Antibody Fv substitutions against a fungal DUF718 domain protein

The surface covered by the antibody Fv was a largely helical patch of a DUF718 domain protein from Dikarya, where charged and polar side chains lay beside aromatic rings and a methionine. All structures and effects on binding described here came from computation, and none from experiment. Residues are numbered sequentially along each chain, without an antibody numbering scheme.

Target sequence: MWKPHAPPPTRVTKSPDPEPKRAVRRIAQIVKLKPEFVSKYKEVHAAVWPEVLEQIKACNIEDYSIFHDAGTGILFASFKYVGNDYTSDMERMRENPKVKEWWAMTDGFQESFVPGAHSSESGPPWWREVEEVFYLE

Starting Fv: VH: EVQLVESGGGLVQPGGSLRLSCAASGFTSDINEIHWVRQAPGKGLEWVASIYDDDRLISYADSVKGRFTISADTSKNTAYLQMNSLRAEDTAVYYCARLIISEETYWGQGTLVTVSS VL: DIQMTQSPSSLSASVGDRVTITCRASQSIFFLLAWYQQKPGKAPKLLIYSAKSLASGVPSRFSGSRSGTDFTLTISSLQPEDFATYYCQQDLTTPYTFGQGTKVEIK

A model of the two together, with the target as the first chain:
Amino acid sequence: MWKPHAPPPTRVTKSPDPEPKRAVRRIAQIVKLKPEFVSKYKEVHAAVWPEVLEQIKACNIEDYSIFHDAGTGILFASFKYVGNDYTSDMERMRENPKVKEWWAMTDGFQESFVPGAHSSESGPPWWREVEEVFYLE
Amino acid sequence: EVQLVESGGGLVQPGGSLRLSCAASGFTSDINEIHWVRQAPGKGLEWVASIYDDDRLISYADSVKGRFTISADTSKNTAYLQMNSLRAEDTAVYYCARLIISEETYWGQGTLVTVSS
Amino acid sequence: DIQMTQSPSSLSASVGDRVTITCRASQSIFFLLAWYQQKPGKAPKLLIYSAKSLASGVPSRFSGSRSGTDFTLTISSLQPEDFATYYCQQDLTTPYTFGQGTKVEIK
Repeated sequence: MWKPHAPPPTRVTKSPDPEPKRAVRRIAQIVKLKPEFVSKYKEVHAAVWPEVLEQIKACNIEDYSIFHDAGTGILFASFKYVGNDYTSDMERMRENPKVKEWWAMTDGFQESFVPGAHSSESGPPWWREVEEVFYLE
Repeated sequence: EVQLVESGGGLVQPGGSLRLSCAASGFTSDINEIHWVRQAPGKGLEWVASIYDDDRLISYADSVKGRFTISADTSKNTAYLQMNSLRAEDTAVYYCARLIISEETYWGQGTLVTVSS
Repeated sequence: DIQMTQSPSSLSASVGDRVTITCRASQSIFFLLAWYQQKPGKAPKLLIYSAKSLASGVPSRFSGSRSGTDFTLTISSLQPEDFATYYCQQDLTTPYTFGQGTKVEIK
């Protein structure tokens, strides 16, 4: 799991569409997965603690996926944020003891691309945010 | 229902070989993890080897490295443990297991390997 | 290799007693620890996974806890069917080492 940073800037990639039904922020992030922990990472994510899943939902995160590219070792995460106060929701997630325990484990499996990042719990974001360059509904 | 069934145990002289089989049934056709765990008579549990067939990640305990080979045939839903250069200290009940971090693990009944002159 | 030091090696207890078994990892394993029960002639049975989570069908008198690298299995009120040998196992990285076991015997 990661600490989301400031939301990405809005980007117009084609002619403006009609006004959307609700505000949705799409976020994509990357981190490196250590090769010796590939199997364990998949195993633990097949049985994520209910308390962690509940907190993710309570923090207004939807459509959460993590993809792994074995060739580069990169984990790609994407999700939709559908809440009203991203900073506040991410602070609530960081304060959850079960989330902290989960992150301590997953941080140990990963290497951050973000200079100065040491953990998901504090400091610079552990996962590096990447720019959305295309979206089709 | 999910089952694991070991076979291939028996009596063998030191330096001999045996091949253990672990047949899985009641699972989907996706074998993603099999472990071998052994227990010498009156002793504790010892992990021996594992295979993750999605990634073909294979690992062995130091005590068996170079002598034992774990493999899987996903078309038969079966894992194998080839045991070569057997020693008296390899005498144990050998279990195959699926040891997933979840509410359930699956273990076979065990198969006895006795290495004795 | 990660060593799992389990204590005590055996204990005697009466039905109704509170029983505590400990397991210490030689390095951080996060919460990746399981507790098993084994009766003679049978395969081990999972009691606790992820240090604190109760396995399917396991009575609520069993519980697990963690403080750093120290893990505890507690049986709040021992029942006749709980006389068995108990093992911890770390499942962070290979070799997936077990503790030496704790035999719980009737007093």

In the starting model, the heavy chain met the target's Ser39, Lys42 and Glu43. The light chain covered Phe37, Trp49, Trp102, Ala104, Met105 and Phe109, with polar links to Lys40 and Glu101. Below, binder residues are labelled heavy or light, and all others belong to the target. Each mutant was compared with the current lead, initially the starting Fv.

1. Light L32F, in CDR-L1, lowered predicted affinity. The leucine had rested against Met105, and the larger phenylalanine also reached Lys40, Val44 and Phe109. However, heavy Ile101 lost its backbone hydrogen bond to Glu43, and light Phe31 left Glu101 and Trp102. The ring may have won its extra contacts by displacing its neighbours.

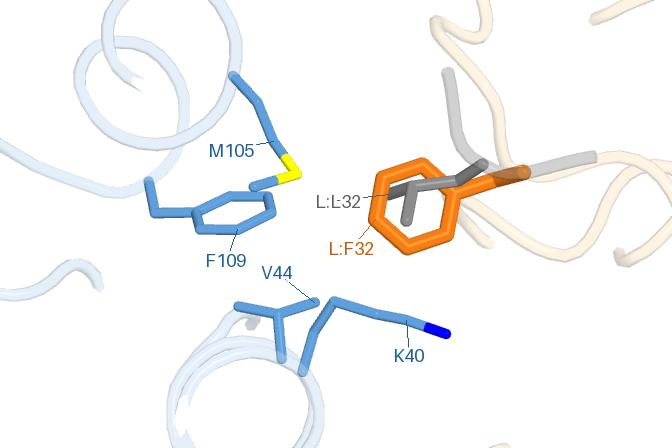
Light L32F with Lys40, Val44, Met105 and Phe109; in the close-ups, the old side chain is gray, the new one orange and the target's residues blue. These views use one predicted model apiece and draw its polar contacts as dashes; the text goes by what most predictions agree on, which may be fewer bonds.

2. Heavy I100R, in CDR-H3, gave a better predicted binder. Isoleucine had only grazed Glu43, whereas arginine lay against it. A long, positively charged side chain plausibly suited this acidic spot, although no salt bridge appeared in this model. The mutant became the current lead.

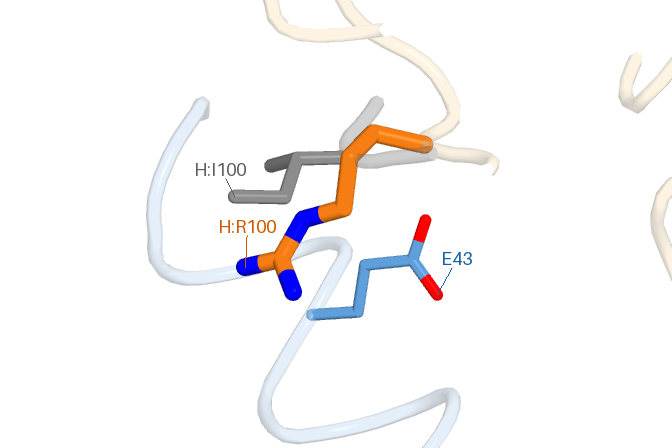
Heavy I100R beside Glu43.

3. With heavy L57I, in CDR-H2, predicted affinity was essentially unchanged. Both isomers made only marginal contact with Ser39, so moving the branch point probably mattered little. The leucine was retained.

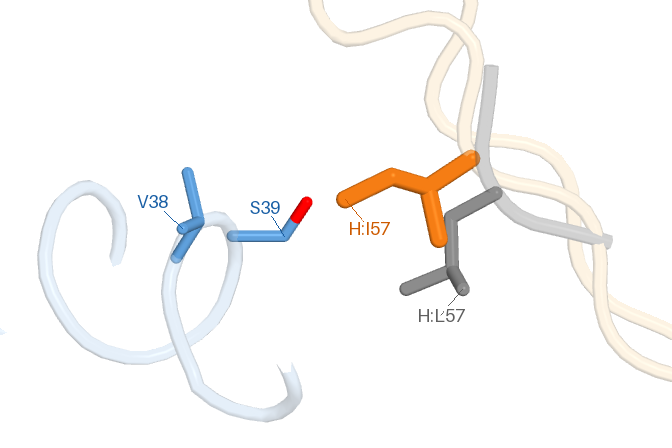
Heavy L57I with Val38 and Ser39.

4. The predicted effect of heavy D55S, in CDR-H2, was negative. Aspartate had formed a hydrogen bond to Ser39 and a salt bridge with Lys42, but the neutral serine merely brushed Pro35. The binder shifted, gaining contacts that included a salt bridge from heavy Arg100 to Glu43, while light Phe31 and light Lys52 lost Glu101 and light Leu92 lost Phe37. The carboxylate may have helped hold the earlier pose.

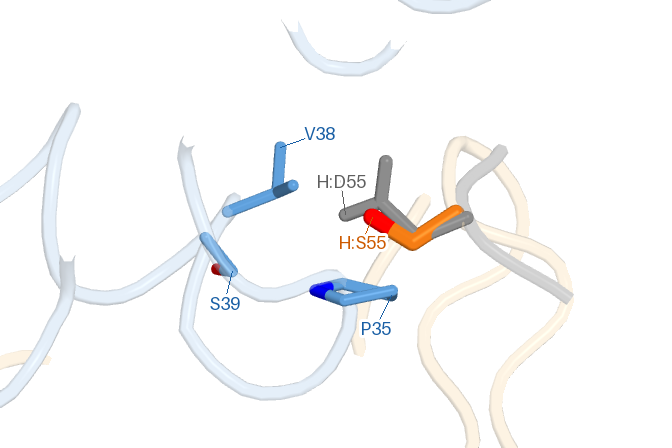
Heavy D55S with Pro35, Val38 and Ser39, the old binder laid onto the new pose.

5. Predicted affinity fell with heavy R100Y. Like the original isoleucine, tyrosine scarcely met Glu43. Bulk alone therefore seemed insufficient, and arginine's charge or flexible reach was the likelier source of its advantage.

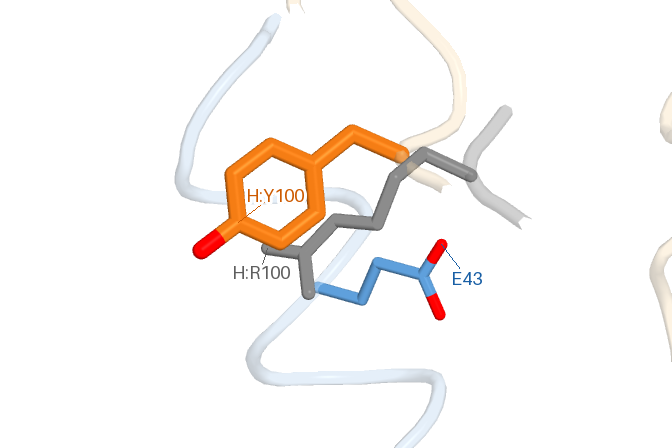
Heavy R100Y beside Glu43.

6. Light Y96Q, in CDR-L3, produced a poorer predicted binder. Tyrosine had lightly touched Lys40, and glutamine made no lasting contact with the target. Light Asp91 gained a salt bridge to Lys40 but also came close to the like-charged Glu43. The ring may have served mainly to organize nearby side chains.

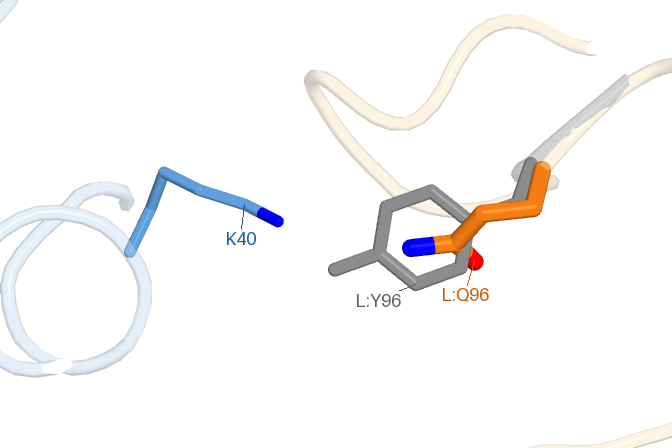
Light Y96Q near Lys40.

7. Light L92R, in CDR-L3, decreased predicted affinity sharply. Leucine had packed against both Phe37 and Phe109, while arginine kept only Phe37. Light Thr93 also came against Phe37, and light Lys52 lost its salt bridge to Glu101. A charged group was probably ill suited to this nonpolar site.

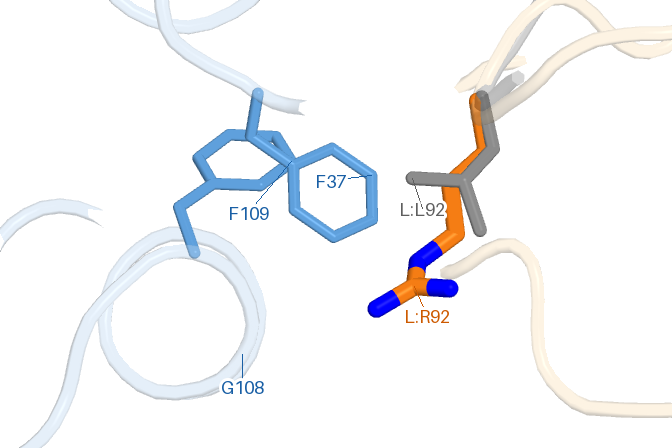
Light L92R with Phe37, Gly108 and Phe109.

8. Together, heavy L99M in CDR-H3 and light S50K in CDR-L2 had a negative predicted effect. Methionine, like leucine, hardly reached Glu43. The lysine replaced serine's faint contact with Trp49 with a hydrogen bond to the Ala47 backbone. Despite new packing on Glu36 and Phe37, heavy Asp55 lost both polar links and light Phe31 left Glu101. Neither substitution could be singled out as the cause.

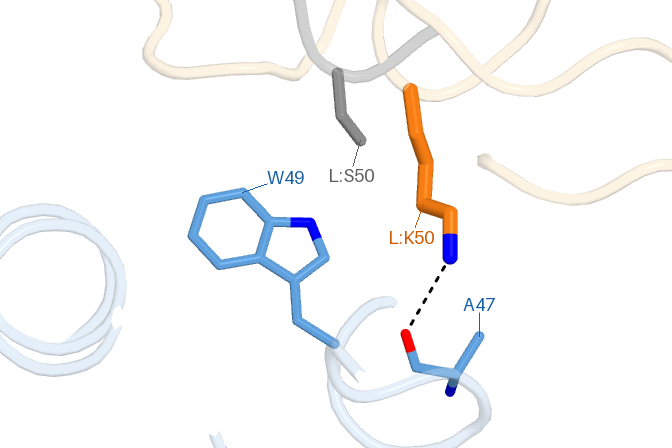
Light S50K with Ala47 and Trp49.

9. Predicted affinity decreased when heavy S102D, in CDR-H3, was combined with light Y96Q. The glancing contacts of serine with Ala47 and tyrosine with Lys40 both disappeared. Heavy Asp55 drew closer to Val38 and Ser39, but light Lys52 lost its bridge to Glu101. Since light Y96Q had been unfavorable alone, the new aspartate's own effect remained unclear.

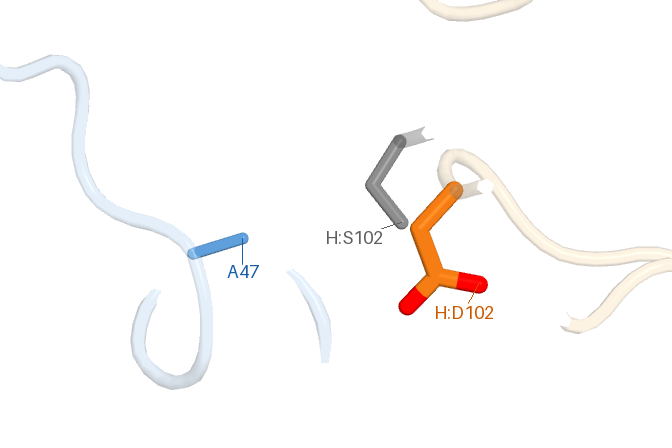
Heavy S102D near Ala47.

10. Heavy D55G was a poorer predicted binder. Glycine, lacking a side chain, preserved neither the hydrogen bond to Ser39 nor the salt bridge to Lys42. The binder shifted with the same gains and losses elsewhere as in heavy D55S, supporting the inference that aspartate steadied this lead's pose.

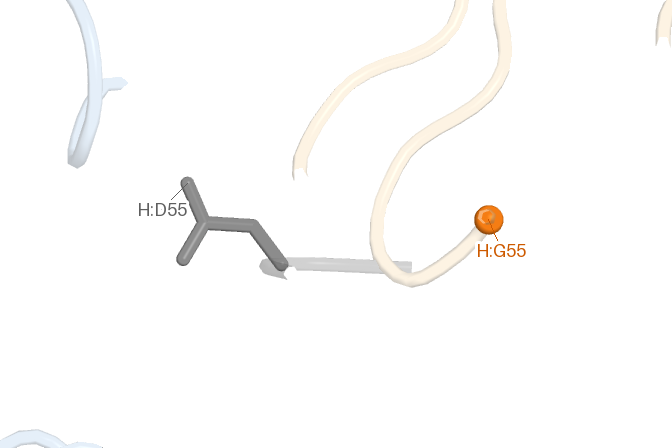
Heavy D55G, the old binder laid onto the new pose, with no target residue close enough to draw.

11. With light F30L, in CDR-L1, predicted affinity fell steeply. Phenylalanine had lain across Ala104 and Met105, but the mutant could not be placed reliably on the target, so its contacts were uncertain. A broad, flat ring may have been needed on this helix, with hydrophobicity alone insufficient.

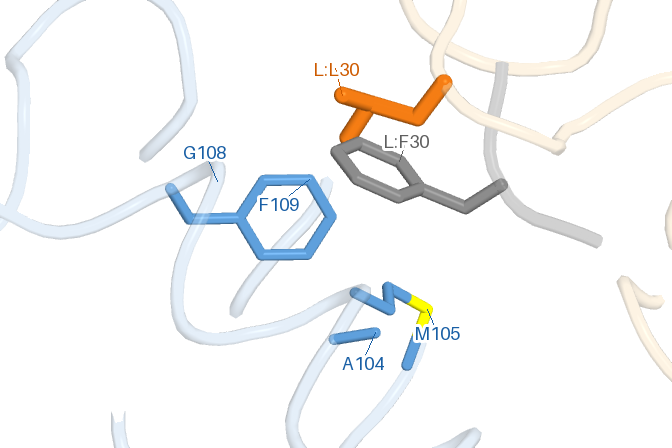
Light F30L with Ala104, Met105, Gly108 and Phe109.

12. The pairing of heavy Y52A in CDR-H2 with light F31V in CDR-L1 had a strongly negative predicted effect. Alanine retained little of tyrosine's packing on Ser39. Valine kept Trp49 but gave up Glu101, Trp102 and Met105. Heavy Ile101 gained Lys40, while heavy Asp55 lost its polar links and light Leu92 left Phe109. Removing two rings probably stripped away much of the fit, though their shares could not be separated.

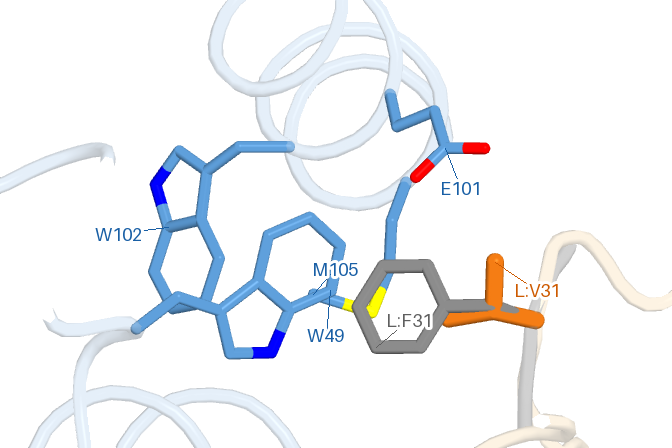
Light F31V with Trp49, Glu101, Trp102 and Met105.

13. Heavy I101Q, in CDR-H3, together with light L92F lowered predicted affinity. Glutamine preserved the backbone hydrogen bond to Glu43 but lost isoleucine's packing on Glu43 and Val44. Phenylalanine met Phe37 and Phe109, as leucine had. Light Asp91 again bridged to Lys40 while approaching Glu43. The lost packing was a plausible cause, but neither substitution was tried alone.

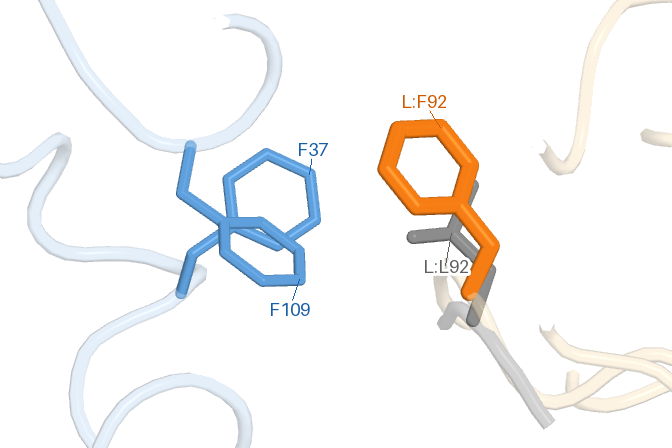
Light L92F with Phe37 and Phe109.

14. Predicted affinity rose with heavy L57V and light F31Y. Valine packed against Glu36, where leucine had only skimmed Ser39. Tyrosine kept an aromatic ring on Trp49 and Met105 but relinquished Glu101 and Trp102. Heavy Arg100 formed a salt bridge with Glu43 and light Thr93 met Phe37, while heavy Asp55 lost its polar links and light Leu32 left Met105. The aspartate's links were thus dispensable in this arrangement. Both substitutions entered the current lead, although the gain could not be assigned to either.

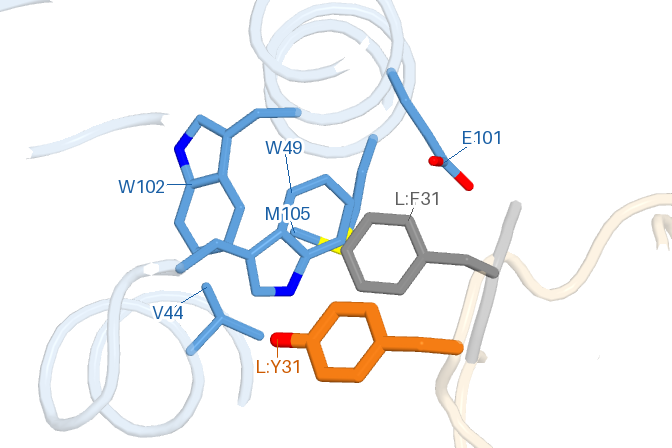
Light F31Y with Val44, Trp49, Glu101, Trp102 and Met105.

15. Light D91L, in CDR-L3, increased predicted affinity. The hydrogen bond to Lys40 survived, as it involved the binder's backbone. Heavy Tyr52 gained packing on Val38, light Leu32 returned to Met105, and heavy Glu33 no longer sat close to Glu43. Removing a carboxylate near Glu43 may have eased repulsion and allowed a closer fit. This mutant became the current lead.

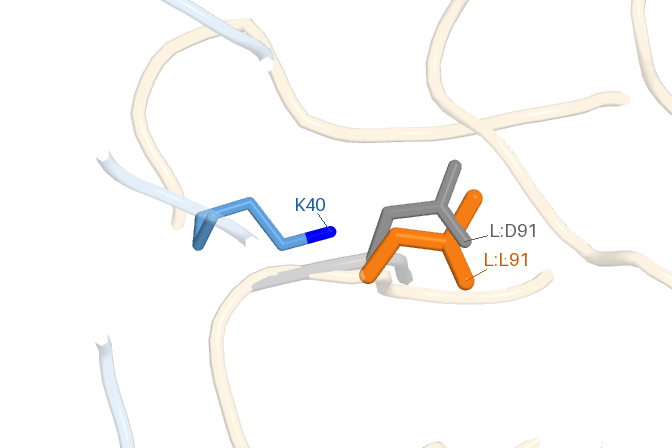
Light D91L beside Lys40.

16. Light F30V with light L32M made a far poorer predicted binder. Valine kept Met105 but lost the ring's contact with Ala104, while methionine held Met105 and additionally reached Lys40. The result agreed with the earlier cost of removing light Phe30, although the methionine could also have contributed.

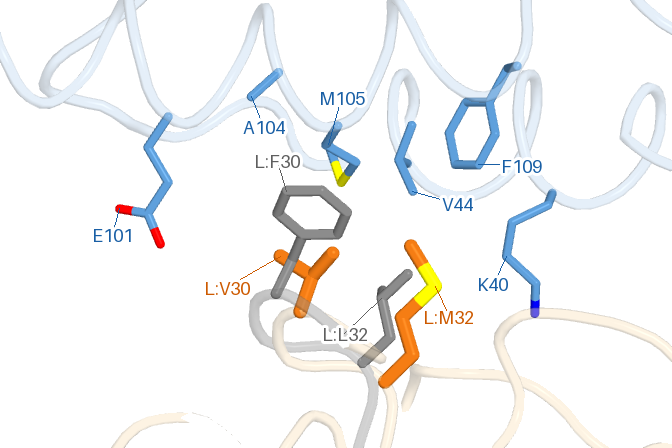
Light L32M and light F30V with Lys40, Val44, Glu101, Ala104, Met105 and Phe109.

The best design overall was mutant 15, carrying heavy L57V and I100R and light F31Y and D91L. It was a far better predicted binder than the starting Fv, and its interface was modelled with confidence.

Final Fv: VH: EVQLVESGGGLVQPGGSLRLSCAASGFTSDINEIHWVRQAPGKGLEWVASIYDDDRVISYADSVKGRFTISADTSKNTAYLQMNSLRAEDTAVYYCARLRISEETYWGQGTLVTVSS VL: DIQMTQSPSSLSASVGDRVTITCRASQSIFYLLAWYQQKPGKAPKLLIYSAKSLASGVPSRFSGSRSGTDFTLTISSLQPEDFATYYCQQLLTTPYTFGQGTKVEIK

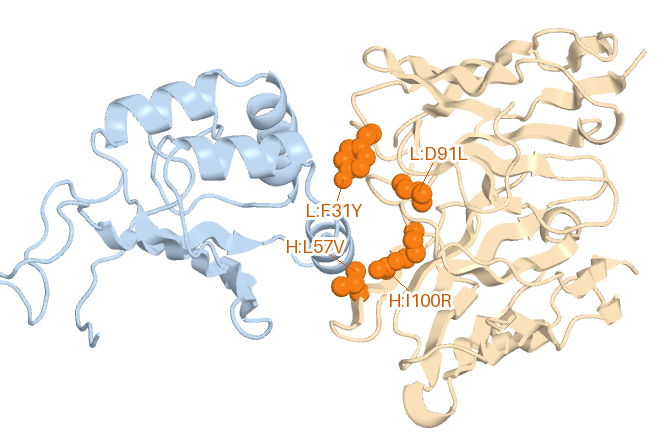
The final complex, with the target pale blue, the binder pale orange and side chains that differ from the start as orange spheres.

Over the target's nonpolar patch, the predictions favored phenylalanine at light 30 against Ala104 and Met105, and probably an aromatic ring at light 31 against Trp49 and Met105. Leucine was preferred at light 32 against Met105 and at light 92 against Phe109. Around Lys40 and Glu43, they favored arginine at heavy 100, leucine over aspartate at light 91, and tyrosine at light 96. The final model also used heavy Ile101 on Glu43 and Val44, heavy Tyr52 on Val38, Ser39 and Lys42, and heavy Val57 on Glu36. A hydrogen bond from heavy Glu33 to Ser39, light Thr93 packing on Phe37 and a salt bridge from light framework Arg66 to Glu101 completed the interface.

The predictions argued against aliphatic replacements at light 30, a ring at light 32 and a positive charge at light 92. Serine or glycine at heavy 55 was also unfavorable where tried, although the aspartate's links were absent from the final model. Added contacts were no guarantee of higher predicted affinity, particularly when established ones were lost elsewhere.